How does a small protein hold on to an exposed strand whose chemistry changes along its length? The site on this archaeal thioesterase offers backbone groups that want hydrogen-bond partners, a greasy stretch and an acidic stretch, with helices and loops close by. A binder has to accommodate them all in one pose.

The target sequence is: MPEHKSTVELQLRYGDMDTLGHVNNAVYLTYFELGRIDLLKKHDLLNNLDEINFVIARAEIDYRKAITLFSNPVLETYIGKTGNTSVSFEHVIYEKGSGDIYCEGRTVAVFLRNGKKENVPDAIRAISNGHAGAML

The starting design, a 64-residue minibinder, is: SDYYPVTVIHRYYPEGLKEGDDPPDEVLAAHRRQVDATPPILLPPDENGRPTFEFTARVKWPRR

Here is the predicted structure of the unmutated complex.
């Protein structure tokens, strides 16, 4: 069965770091994007980009512990709350092995067709239902 | 091709923070990198009693 959660190991680059040796806060958005893409790929939804069209309207990031070049971060992404035309992607970055939390994030996707809001596609809702454990 | 404005809320949970303290260097450095951001504010402690600094910025992000 397709997984309801994406798990990816992040490859850090020196260019990700600020002058304090910590991952820049703007770079976190690119990490979350990787998680959303991986989740959709696992459900074979990248082949239907004309049917799956959304923009990110809002993000929330809770910084618990700085990520450095010595970190081994793992990103988890899943769909949490689902509205009529939007879903929230939930993100957690933690240290491989220890599980120490680096950050928690939420990215809110709004579904569009021809520039207008549209209902969340059934294929996306199916991912959310699987996460709730009703189908696992 | 298509950059989209995104509202980003940043929340920091620094250790050792006391009531009345200024934002720590970590928060100030992150805030300085933002062009269009609200000032950092100290929020009431969360459900776990941890003090929080928050600021909001707008960034342009490609559709994904």
């Amino acid at each position: 069965m397709p997984e309801h959660k994406s798990t990816v190991e992040l490859q850090l680059r020196y260019g990700d770091m600020d002058t304090l040796g910590h991952v820049n806060n703007a770079v976190y958005l690119t990490y979350f994007e990787l998680g959303r893409i991986d989740l959709l790929k696992k459900h074979d939804l990248l082949n239907n980009l004309d049917e799956i069209n959304f923009v990110i309207a809002r993000a929330e990031i809770d910084y618990r512990k700085a990520i450095t070049l010595f970190s081994n971060p793992v990103l988890e992404t899943y769909i949490g709350k689902t509205g009529n035309t939007s879903v929230s992607f939930e993100h957690v970055i933690y240290e491989k092995g220890s599980g120490d939390i680096y950050c928690e994030g939420r990215t809110v996707a709004v579904f569009l067709r021809n520039g207008k809001k549209e209902n969340v596609p059934d294929a996306i809702r199916a991912i959310s239902n699987g996460h709730a454990g009703a189908m696992l | 091709s298509d950059y989209y404005p995104v509202t980003v809320i940043h929340r920091y949970y620094p250790e050792g923070l006391k009531e009345g303290d200024d934002p720590p260097d970590e928060v100030l450095a992150a805030h300085r990198r933002q062009v269009d951001a609200t000032p950092p504010i100290l929020l009431p402690p969360d459900e776990n009693g941890r003090p929080t600094f928050e600021f909001t910025a707008r960034v342009k992000w490609p559709r994904r």

Every structure and outcome here comes from a model's prediction, and none has been measured in an experiment.

At the start, the binder's first strand pairs with the target's, with T7, I9 and R11 making backbone hydrogen bonds to target A57, A59, I61 and Y63. Binder R33 reaches from a helix to target D18 and N24, while binder W61 rests on target L29 and T30. Each mutant is built on the running best and compared with it.

Is combining Y4F, P5F, V6F and R63W bad news for predicted binding? No, it is neither good nor bad, and the starting design stays. F4 lies against target V55 as the tyrosine did, and F6 keeps target I56 and R58 while adding A57. F5 makes no lasting contact, W63 trades target V55 for E33, and binder T7 loses its backbone bond to target A57. The extra aromatic bulk brings no net gain.

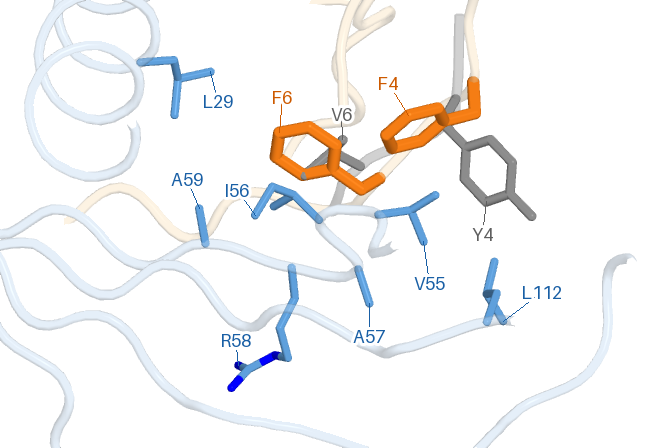
V6F and Y4F near target V55, I56, A57 and R58, with old side chains gray, new ones orange and target residues blue. Throughout, dashed lines are the polar contacts of just the one model drawn; the discussion ignores those that don't recur across predictions.

Is a mutant with R11N, Y13S, R33E and R63L predicted to improve on the running best? No, it is a long step backward, with no reliable pose. R11 had salt bridges to target E60 and D62, Y13 hydrogen-bonded to D62, and R63 touched target V55. R33 paired with target D18, which a glutamate would probably repel. Any of these changes could contribute.

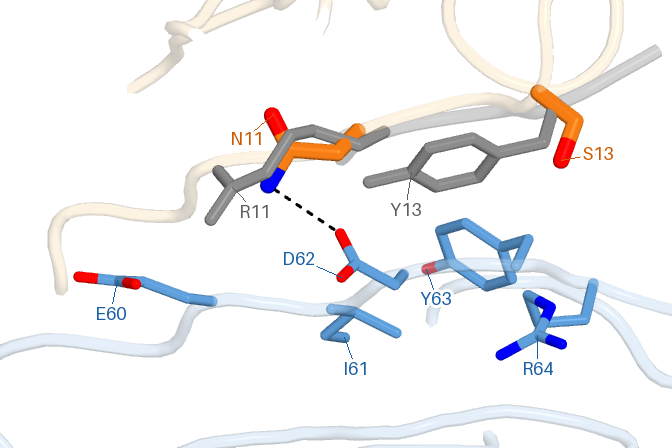
R11N and Y13S beside target E60, D62 and R64.

Do I9N and Y13D do anything to predicted binding? Yes, they weaken it greatly, and the model cannot settle on a placement. I9 sat in the paired strand against target E60, and asparagine is a poorer strand former. Y13D swaps a ring that lay on target D62 and R64 for an acid, plausibly unwelcome so near D62.

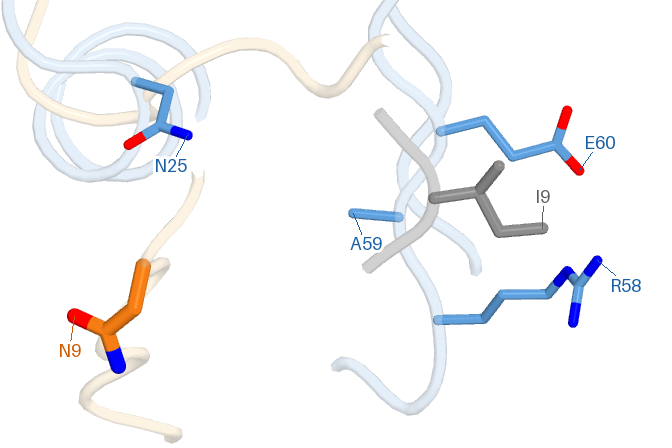
I9N, overlaid on the earlier pose, near target A59 and E60.

True or false: the mutant with R11K and A29L is predicted to bind about as well as the running best? False, it binds worse in the model, and its pose is uncertain. Lysine keeps the charge but lacks arginine's broad, flat head, which may matter for bridging target E60 and D62. However, leucine also adds bulk to the helix where A29 only grazed target L20, so the cause is unresolved.

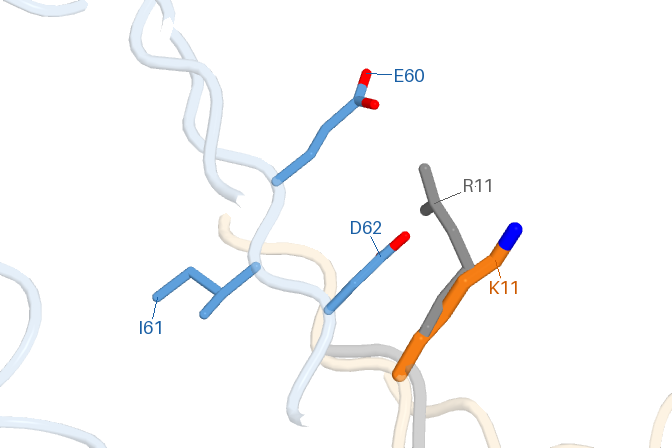
R11K opposite target E60, I61 and D62.

Good or bad for predicted binding: R50Y with R63K? Bad, and no dependable pose emerges. Both positions are in binder loops, where R50 had no regular target contact and R63 leaned on target V55. Those modest contacts do little to explain the loss.

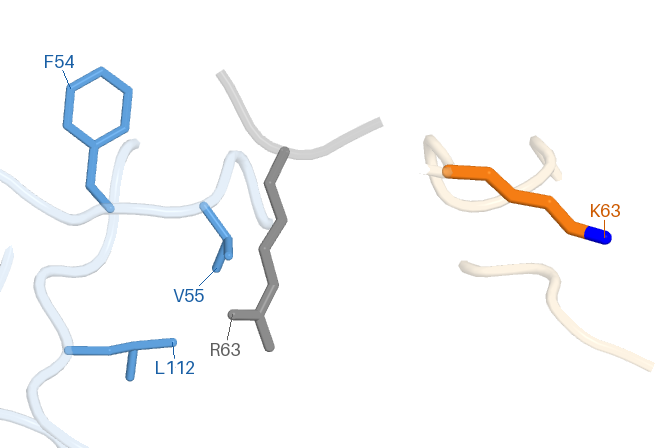
R63K, overlaid on the earlier pose, near target F54, V55 and L112.

Is R11F bad news for modelled binding? Yes, very bad, leaving no convincing pose. This single mutation isolates the position. Phenylalanine can still supply backbone hydrogen bonds, but it cannot form salt bridges with target E60 and D62, so those charge pairs look like an important anchor.

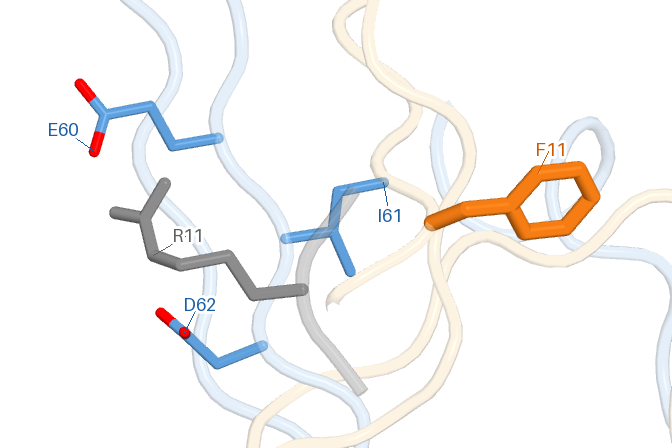
R11F, overlaid on the earlier pose, facing target E60 and D62.

Is Y4L a predicted improvement on the running best? No, they are roughly equal, so tyrosine stays. Leucine covers target V55 as the ring did, and binder A29 settles against target L20. Together with the earlier F4, this suggests that a nonpolar surface is enough at this end of the strand.

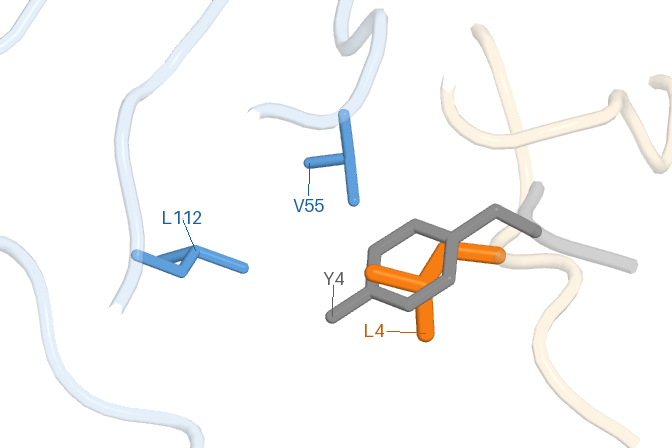
Y4L beside target V55 and L112.

Do V6D, A29V, V35D and T52A together change predicted binding? Yes, they strengthen it, and this mutant becomes the running best. V29 now presses on target L20, which alanine only brushed, a sensible match of two greasy side chains. D6 gives up valine's contacts with target I56 and R58, while positions 35 and 52 have no stable target contact before or after.

The pose also shifts. Binder P5 takes over target I56 and R58, and binder Y4 leaves target V55 to hydrogen-bond with E33. Hydrogen bonds from binder T7 to target A57 and from binder Y13 to target D62 disappear. No single mutation can claim the gain.

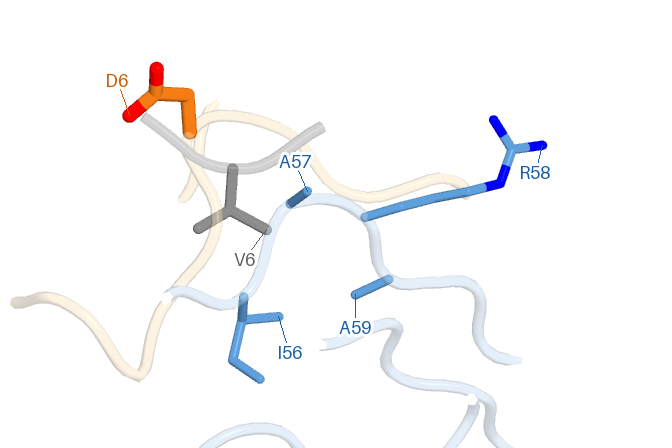
V6D near target I56, A57 and R58.

True or false: adding Y3M and V8S leaves predicted binding about the same? True, and neither is kept. M3 loses the tyrosine's contacts with target R36 and F54. V8 was nestled among target L29, A59 and I61, whereas the small, polar serine just skims A59. The pose moves again, and new hydrogen bonds from binder Y13 to target D62 and binder A30 to target N25 may compensate.

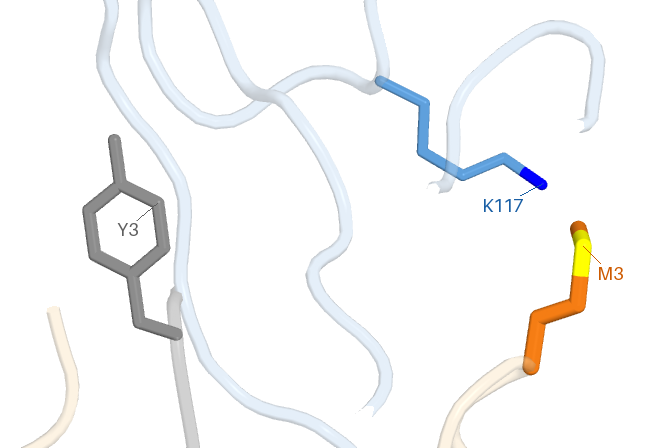
Y3M near target K117, with the old binder overlaid on the new pose.

Good or bad for predicted binding: P5F with I9V? Neither, so the running best stands. Proline lay against target I56, R58 and A59, while phenylalanine makes only glancing contact. V9 preserves the backbone bonds to target A59 and I61 and the contact with E60. Valine, like isoleucine, branches near the backbone and suits a strand.

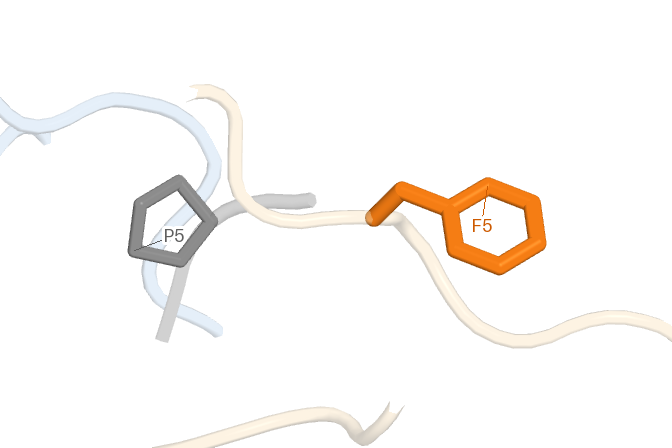
P5F, with the old binder overlaid on the new pose and no target residue close enough to draw.

Is R11I bad news for predicted binding? Yes, severely so, and the model finds no trustworthy pose. Isoleucine favors strands but offers nothing to the charges of target E60 and D62. As with phenylalanine, the likely problem is a greasy group replacing their positive partner.

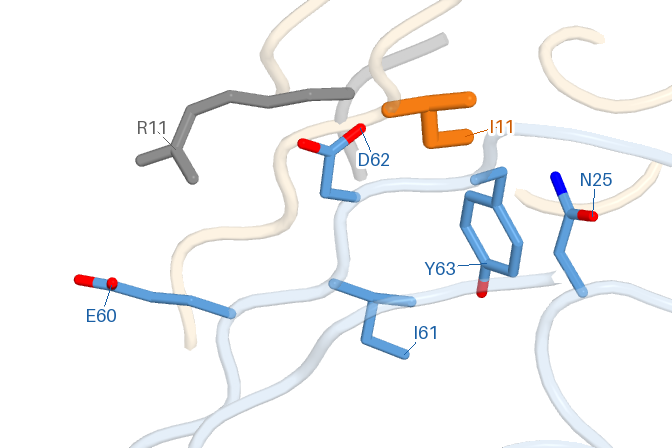
R11I near target E60, I61, D62 and Y63.

Is D46W expected to improve on the running best? No, it falls far behind, with no clear placement. D46 sits in a binder loop and only just reaches target R64, too little contact to explain the drop. Tryptophan might remove a useful charge attraction or disturb the loop.

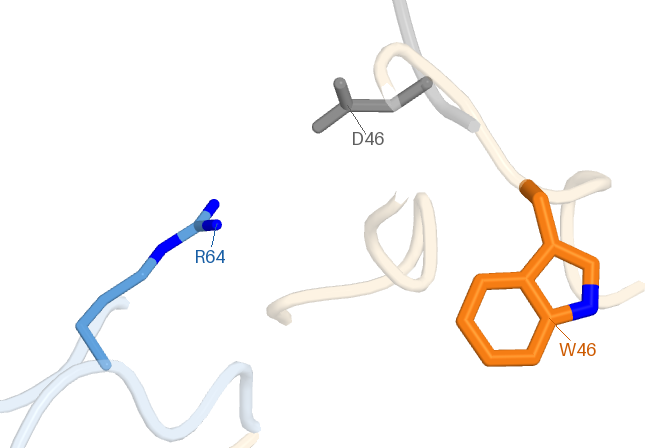
D46W, overlaid on the earlier pose, near target R64.

Does Q34T do anything to predicted binding? Yes, it strengthens it, making a new running best. Both side chains hydrogen-bond to target N25 from the loop after the binder's helix. Elsewhere, binder Y4 loses its bond to target E33 and binder V8 its contact with target I61, so the contacts do not explain the gain. Perhaps the shorter threonine gives up less flexibility to make its bond.

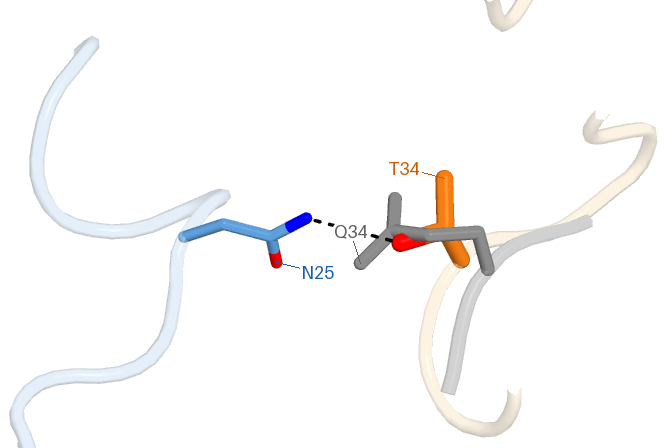
Q34T beside target N25.

True or false: the R33F mutant and the running best are predicted to bind about equally? True, and arginine stays. In the running best, R33 touches and hydrogen-bonds to target N24, while the ring instead lies on target D18 and T19. This helix position seems able to exchange a polar contact for packing.

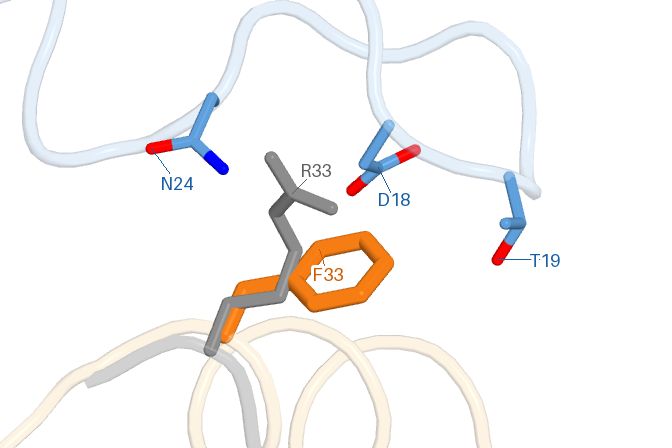
R33F among target D18, T19 and N24.

Good or bad for predicted binding: Y3E with D25N? Very bad, with no credible pose. Y3 now rests on target V55, a nonpolar surface poorly suited to glutamate. D25 barely reaches target L20, though removing its charge could affect the binder's helix. The two effects cannot be separated.

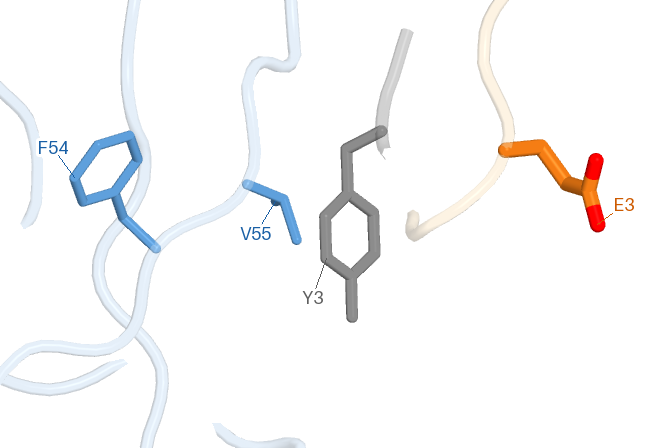
Y3E, overlaid on the earlier pose, near target F54 and V55.

Is the combination of I9Y, R11Y, E26D and R33Y bad news for predicted binding? Yes, the loss is large and the pose is unresolved. Rings replace I9 beside target E60 and R33 beside target N24, and E26 is shortened near target L20 and H22. R11Y removes the positive partner of target E60 and D62, making it the leading suspect given the single mutants at that position.

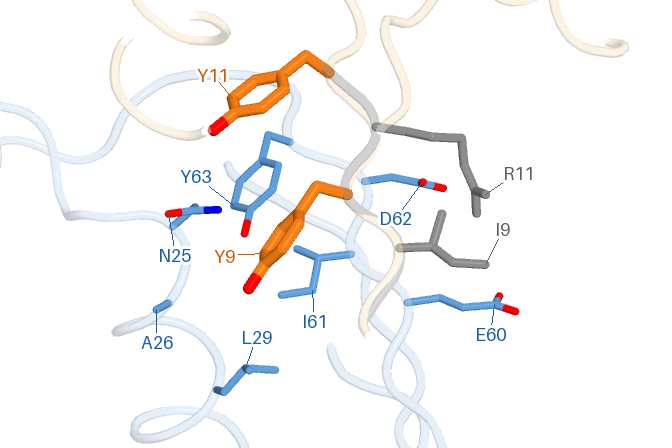
I9Y and R11Y near target E60, I61, D62 and Y63.

Are V8A, Y13M, E26K and V29Y together a predicted improvement? No, they are a major step backward, despite new contacts. K26 forms a salt bridge with target D18 and a hydrogen bond with H22, and Y29 adds hydrogen bonds to target T19. Meanwhile, A8 hardly reaches target A59, M13 loses the tyrosine's contact with target R64, and binder R33 stops packing against target N24. Thinner packing along the strand may outweigh the helix's gains, or the larger helix residues may fit awkwardly.

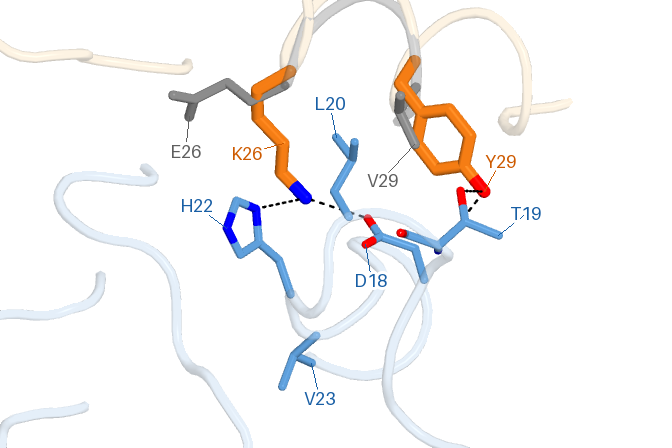
V29Y and E26K near target D18, T19, L20 and H22.

Do D6V and I41V alter predicted binding? Yes, they strengthen it, and both are kept. The restored V6 lies across target I56, A57 and R58, where aspartate made little contact, and binder R63 regains target V55. Position 41, on the binder's second strand, has no persistent target contact either way. Valine's packing is the likelier cause, though it is not isolated, and it hints that the earlier gain came in spite of V6D.

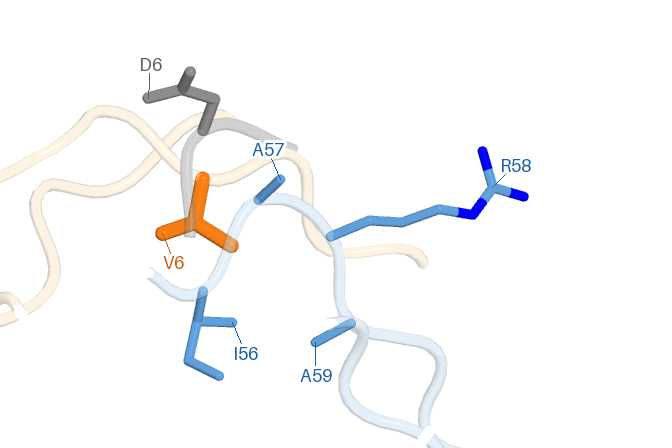
D6V against target I56, A57 and R58.

This last mutant is the best overall. It carries A29V, Q34T, V35D, I41V and T52A, has a confidently modelled interface, and is predicted to bind far better than the start.

Its sequence is: SDYYPVTVIHRYYPEGLKEGDDPPDEVLVAHRRTDDATPPVLLPPDENGRPAFEFTARVKWPRR

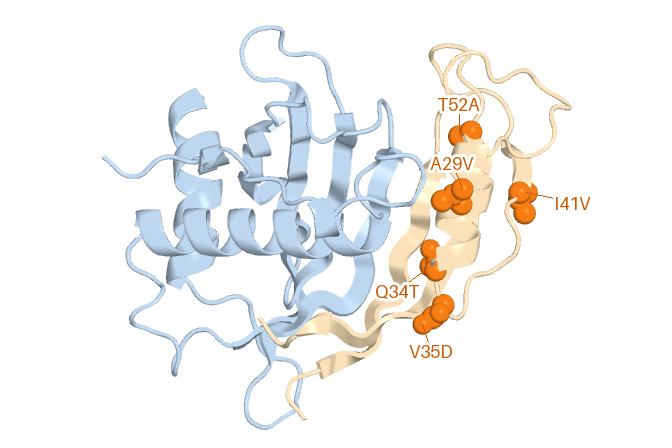
The final complex, with the target pale blue, the binder pale orange and side chains that differ from the start as orange spheres.

So what does this target want? The predictions favor a paired strand, with binder positions 7, 9 and 11 bonding to the target backbone from A57 to Y63. The clearest side-chain preference is arginine at 11, facing target E60 and D62. Binder H10, Y12 and Y13 continue the interface around target D62, Y63 and R64.

Toward the greasy end, the favored design has a nonpolar surface at binder position 4 for target V55, valines at 6 and 8, and W61 over target L29, T30 and I56. Position 9 accepts isoleucine or valine. Away from the strand, it places V29 against target L20 and T34 at target N25, while position 33 tolerates arginine or phenylalanine.

The predictions argue against replacing R11, or putting tryptophan at binder D46, which ends up in a salt bridge with target R64. Acids at binder positions 3 and 13 are also suspect, though each appears only alongside another mutation. Extra bulk and extra contacts do not reliably improve predicted binding.